Scientist: The target is a CoA-binding domain-containing protein from Actinomadura: MTELSGGVRARVVAVIGVSGGHRAVLADLLGGGFEGAVYAVNPHCAGNGADGVPCVATLADLPEAPDLAVIAVPAYAVPGVAEACGRFGISALMVSSSGMTVGQERALLAACREHGMRLVGPDYLHAAH

The starting nanobody, numbered sequentially, is: QVQLQESGGGLVQAGGSLRLSCAASGRTSLIGIMGWFRQAPGKEREFVAAIIWKDGDTYDADSVKGRFAISRDNAKNTVYLQMNSLKPEDTAVYYCAAAEFTTGYDDEGIYVYWGQGTQVTVSS

Co-folded model of the target and the binder:
């Protein structure tokens, strides 16, 4: 089990929106390696686990419930993905994406409030202050 | 986890109208976007229209703009495609599709749930 900032602990992480480099994305965000289970969620998955990470096309197809979703889609798509995570029942998010507008950031935060999700990670912890 | 069923296809004369329906069942709370695609014989499947579930924003392909309108029924988990001023080149199998989220409403690759299709034939 890996402890994240803000007191969040994760054993199962879903990385959403990239076709490879999933463990590298996690290592960058967490400041080190992650030892729990990692899954990729990408609608373009055709068996694409280029870095050996199992990939499913939808959140509903995940073999186990993630403790954390890492959102790595283009900035304009981040609020929609966060909303989908909330509808699915995920309780914690990290956003790897950059370049969000103020409106997109507000929509992300609104989705988190609406669904009771914690937004964790260095960019949003700093931005919240 | 989501099943989609199209209906409302058929034979219509040029200049006529049809309304297609797509009923969603299963874990419909997962749906973030629904859309329509079509495939004419010998051609690649192409985007027709999409609707974002949360806010109702719609998008149309240029080839159908002003003639087709996507809409939804809030109470029934059902999406409609109203097709007016039909042309022979609109002849195709029409597919309903859905995804949990979108990174491009016209990219068929993001749609993970698909119906079996309904035939629309426009006679000249």

Colleague: All the structures and outcomes we discuss are computed predictions, plausible but untested by measurement.

Scientist: With the starting nanobody as our reference, which direction does binding move with T102Y+Y113F?

Colleague: Downward, by prediction. Both CDR3 residues start at the interface's edge, T102 grazing the target's A77 and Y113 its T58 and A60. The mutant cannot be placed reliably, so the contacts don't show whether the added ring or the lost hydroxyl matters.

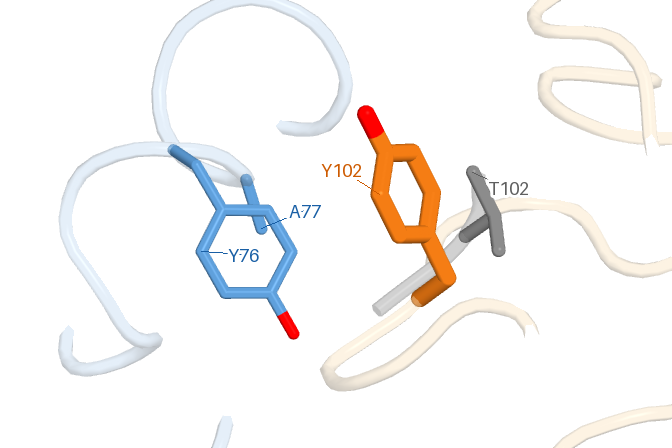
T102Y beside target Y76 and A77, with the old side chain gray, the new one orange and target residues blue. Each close-up shows one of several predicted models, with close polar atoms joined by dashes; the text counts only contacts that most of the models share.

Scientist: Give a verdict on I110V: tighter, looser, or the same binding?

Colleague: Looser, as modelled. I110 in CDR3 rests against the target's P43. Valine is a carbon shorter and may reach that proline ring less well, though its placement is uncertain.

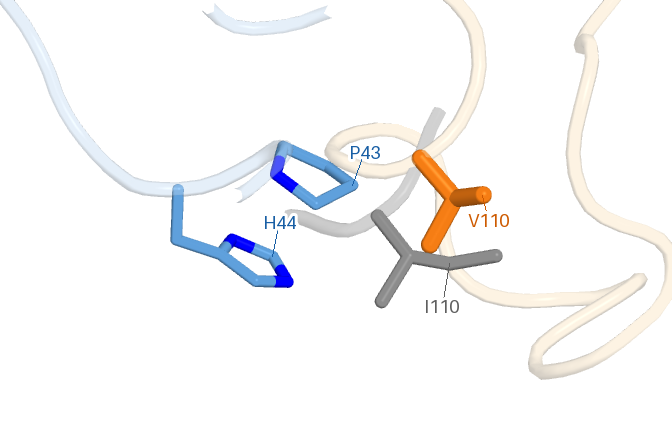
I110V beside target P43 and H44.

Scientist: Would L30F+F101L bind any differently from the reference?

Colleague: Yes, it is predicted to bind more weakly. L30 in CDR1 lies against the target's F88, while F101 in CDR3 fills a hydrophobic pocket formed by target I16, P43, V81 and A84. No dependable pose emerges. Leucine may underfill the pocket, but the bulkier residue at 30 could also be responsible.

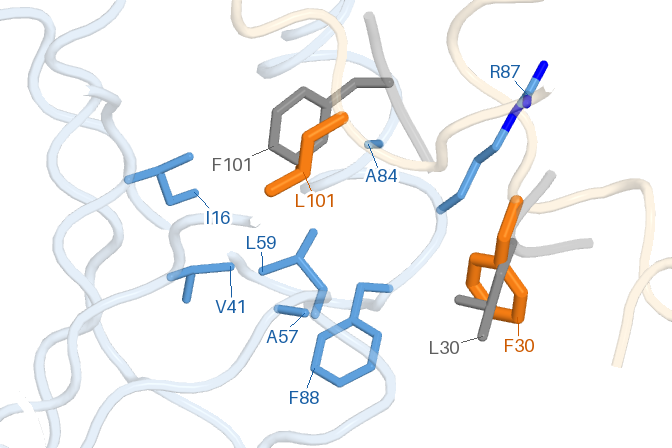
L30F+F101L among target I16, V41, L59, A84 and F88.

Scientist: Following T102D+G104D, how does the binder compare with the reference?

Colleague: It is predicted to bind better, and becomes the reference. In CDR3, position 102 trades a glancing contact with target A77 for one with G80. Glycine 104 only brushes the target's Y76, whereas aspartate hydrogen-bonds to it. That bond is a plausible source of the gain, although neither substitution is tested alone.

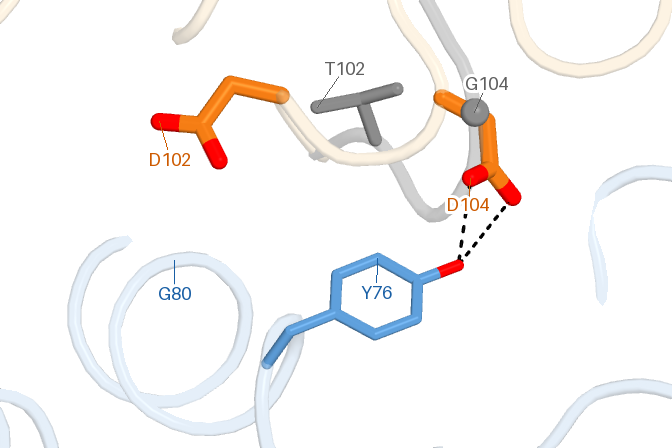
T102D+G104D beside target Y76 and G80.

Scientist: Sort T103S+I110M into a bin: stronger binder, weaker binder, or no change.

Colleague: Stronger binder, as computed, so both carry forward. Serine at CDR3 position 103 keeps threonine's contact with target A77. I110 only skims the target's P43 and H44 in the reference, while the longer, flexible methionine settles against P43. The binder's D104 also gains packing against target Y76, suggesting that the pair lets the loop sit more snugly.

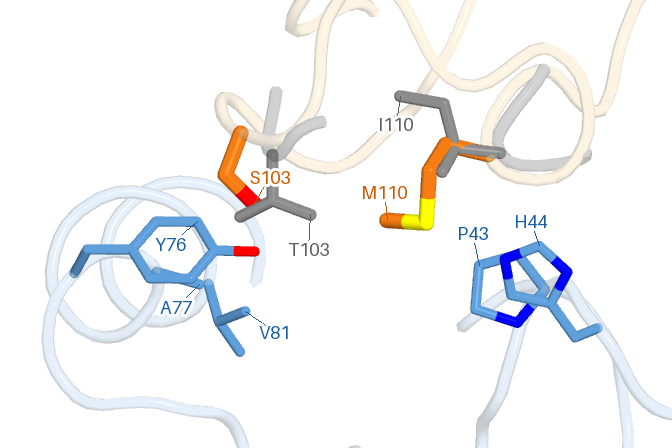
T103S+I110M among target P43, H44, Y76 and A77.

Scientist: Tell me whether E100L+F101W binds better or worse than the reference.

Colleague: Far worse, the prediction says. E100 in CDR3 lies against target T58 and L59 and hydrogen-bonds to the backbone of L59 and A60, while its own backbone bonds to the target's R87. Leucine's side chain cannot accept hydrogen bonds, and tryptophan may overfill F101's pocket. With no trustworthy pose, either explanation remains possible.

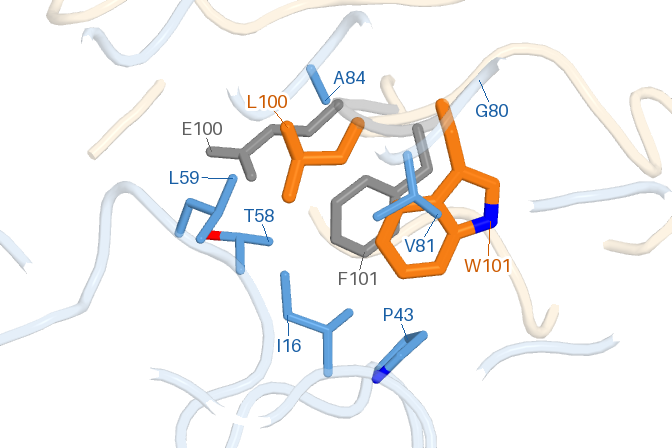
E100L+F101W among target I16, P43, T58, L59, V81 and A84.

Scientist: Which way does binding move with F101Y+D102Y?

Colleague: Sharply downward, as modelled. Tyrosine 101 stays in the target's pocket, gaining V41 but losing L59 and A84, and its hydroxyl may suit those nonpolar surroundings poorly. In the reference, D102 now sits against target G80 and forms a salt bridge with R87. Tyrosine there loses the bridge and only grazes target A77, G80 and V81. The binder's S103 also loses its packing against target A77.

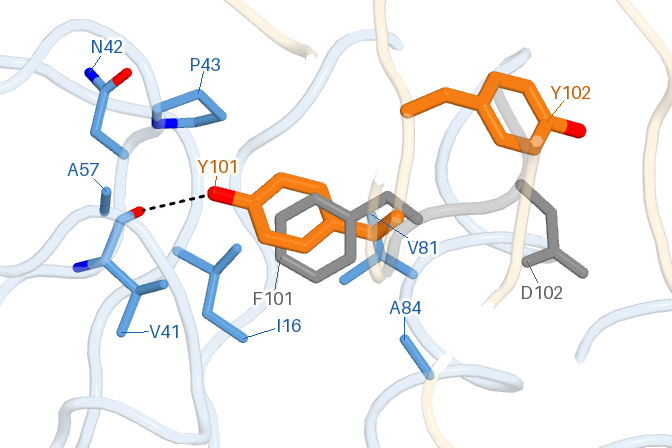
F101Y+D102Y among target I16, V41, P43, V81 and A84.

Scientist: What is the verdict on E108S: tighter, looser, or the same?

Colleague: Tighter, by prediction, making this the new reference. Neither glutamate nor serine at this CDR3 position touches the target consistently, so the contacts don't explain it. Removing a negative charge might ease repulsion within an acidic loop, but that is conjecture.

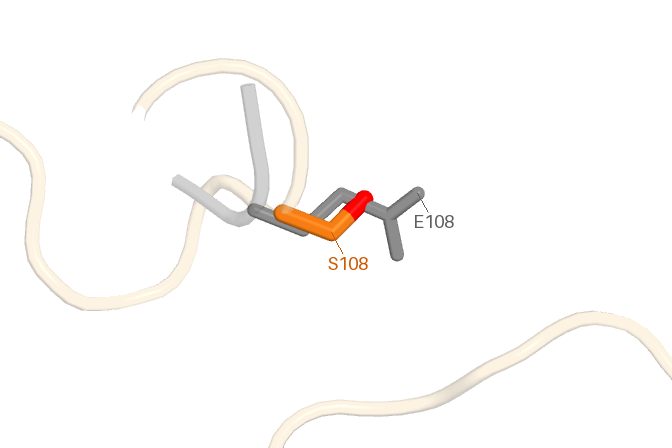
E108S, with no target residue near enough to draw.

Scientist: Would L30E+D104K change how the nanobody binds?

Colleague: Yes, it is expected to bind much more weakly. Glutamate puts a charge where L30 meets the target's nonpolar F88. Lysine reverses the charge of D104, which hydrogen-bonds to and leans on target Y76. Both contacts could suffer, but the mutant has no reliable placement to confirm that.

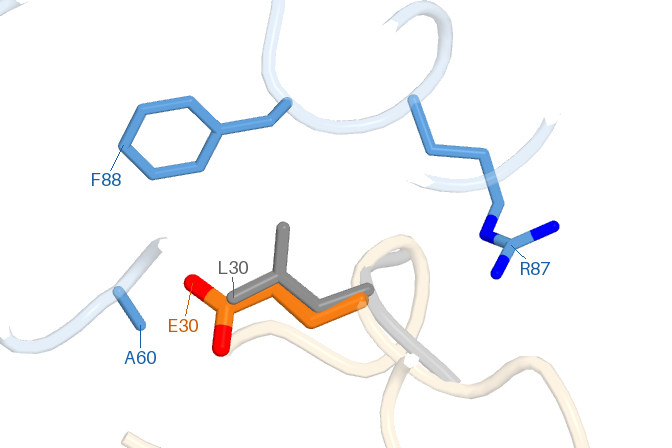
L30E, laid onto the earlier design's pose, near target A60, R87 and F88.

Scientist: After E100D+M110Y, how does binding compare with the reference?

Colleague: It is predicted to be far worse. Aspartate keeps E100's charge but may be too short to reach the target backbone at L59 and A60. Tyrosine puts a rigid ring where flexible M110 now fits against target V18 and P43. The new contacts are uncertain, and the two effects cannot be separated.

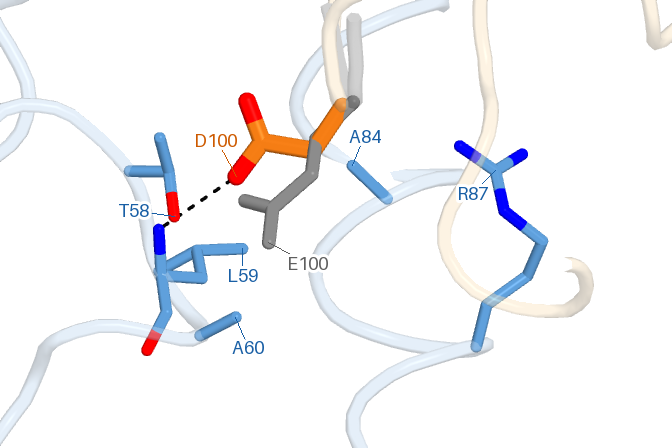
E100D near target T58, L59, A60 and R87.

Scientist: Where does L30K+D104G belong: stronger, weaker, or unchanged?

Colleague: Much weaker, as computed. Another charged residue replaces the leucine facing target F88, and returning 104 to glycine removes the side chain that engages target Y76. Either loss could explain why no convincing complex emerges.

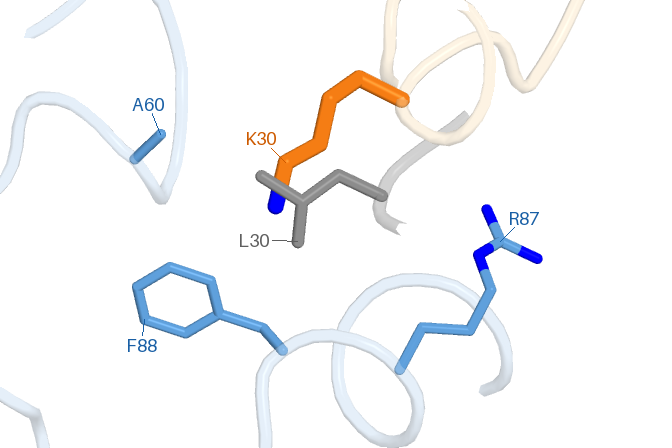
L30K near target A60, R87 and F88.

Scientist: Does K54F leave binding better or worse than the reference?

Colleague: Far worse, by prediction. K54 in CDR2 lies against the target's E83 and forms salt bridges with both E83 and E114. Phenylalanine offers these acidic helix residues no positive charge. Its placement is unclear, but as a lone substitution it suggests that the charge pairing matters.

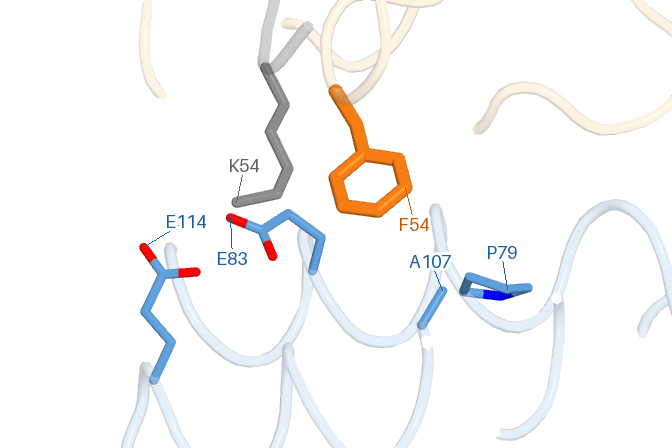
K54F near target P79, E83, A107 and E114.

Scientist: In which direction does I31D+S103L take binding?

Colleague: Steeply downward, as modelled. I31 in CDR1 only brushes target R87, while the small S103 tucks against target Y76 and A77. Aspartate near an arginine sounds attractive, but no dependable pose supports such a pairing. Leucine may crowd position 103, or losing isoleucine may unsettle CDR1.

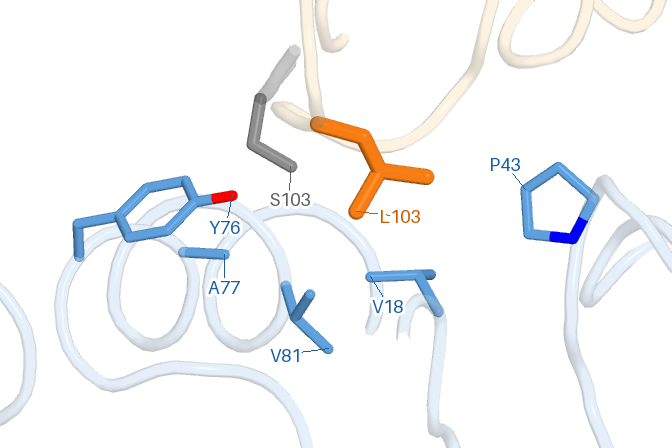
S103L, laid onto the earlier design's pose, among target V18, P43, Y76, A77 and V81.

Scientist: Your verdict on E100T+S103L: tighter, looser, or the same?

Colleague: Much looser is the prediction. Threonine is neutral and probably too short to reproduce E100's bonds to the target backbone, and leucine again adds bulk beside target Y76 and A77. The mutant's position is unresolved, and neither substitution can take the blame alone.

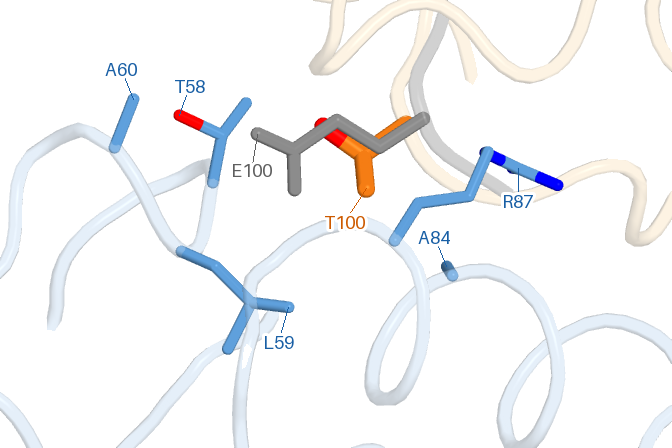
E100T near target T58, L59, A60 and R87.

Scientist: Would L30W+S103I bind any differently from the reference?

Colleague: Yes, far more weakly, as computed. Tryptophan enlarges the residue facing target F88, and isoleucine adds a branched chain where serine meets target Y76 and A77. Crowding is a reasonable inference, though the new contacts cannot be established.

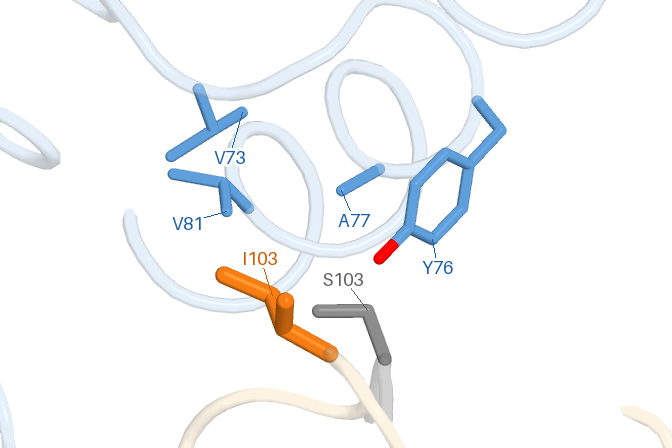
S103I among target V73, Y76, A77 and V81.

Scientist: Which design comes out best overall?

Colleague: The one carrying T102D+T103S+G104D+E108S+I110M, all in CDR3. It has a confidently modelled interface and is predicted to bind far better than the start. Its sequence is: QVQLQESGGGLVQAGGSLRLSCAASGRTSLIGIMGWFRQAPGKEREFVAAIIWKDGDTYDADSVKGRFAISRDNAKNTVYLQMNSLKPEDTAVYYCAAAEFDSDYDDSGMYVYWGQGTQVTVSS

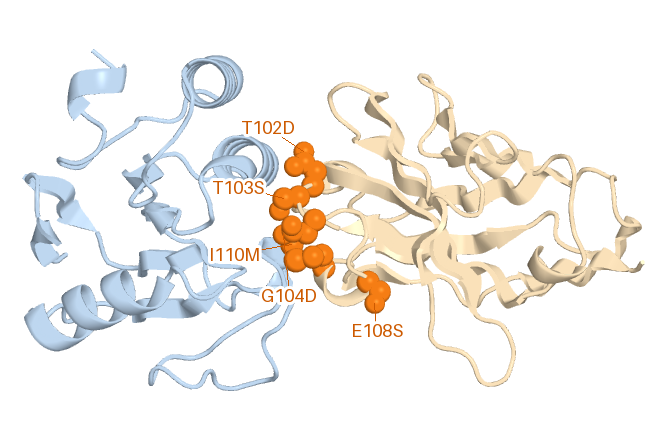
The final complex, with the target pale blue, the binder pale orange and side chains that differ from the start as orange spheres.

Scientist: What does this target want from a binder?

Colleague: The predictions favor phenylalanine at binder position 101, in the hydrophobic pocket of target I16, V41, P43, L59, V81 and A84, with glutamate at 100 reaching the target backbone at L59 and A60. On the other loops, they favor lysine at 54 against target E83 and E114, and leucine at 30 against target F88.

Elsewhere in CDR3, they favor aspartate at 102, a small serine at 103 beside target A77, aspartate at 104 bonding to target Y76, and flexible methionine at 110 against target V18 and P43. Serine is preferred to glutamate at 108, despite making no lasting contact.

The clearest things to avoid in the binder are replacing lysine 54 with an uncharged ring and shortening 110 to valine. The predictions also disfavor charged or aromatic residues at 30, shorter or nonpolar ones at 100, leucine, tyrosine or tryptophan at 101, tyrosine at 102, bulk at 103 and loss of aspartate at 104, though those lessons all come from paired substitutions.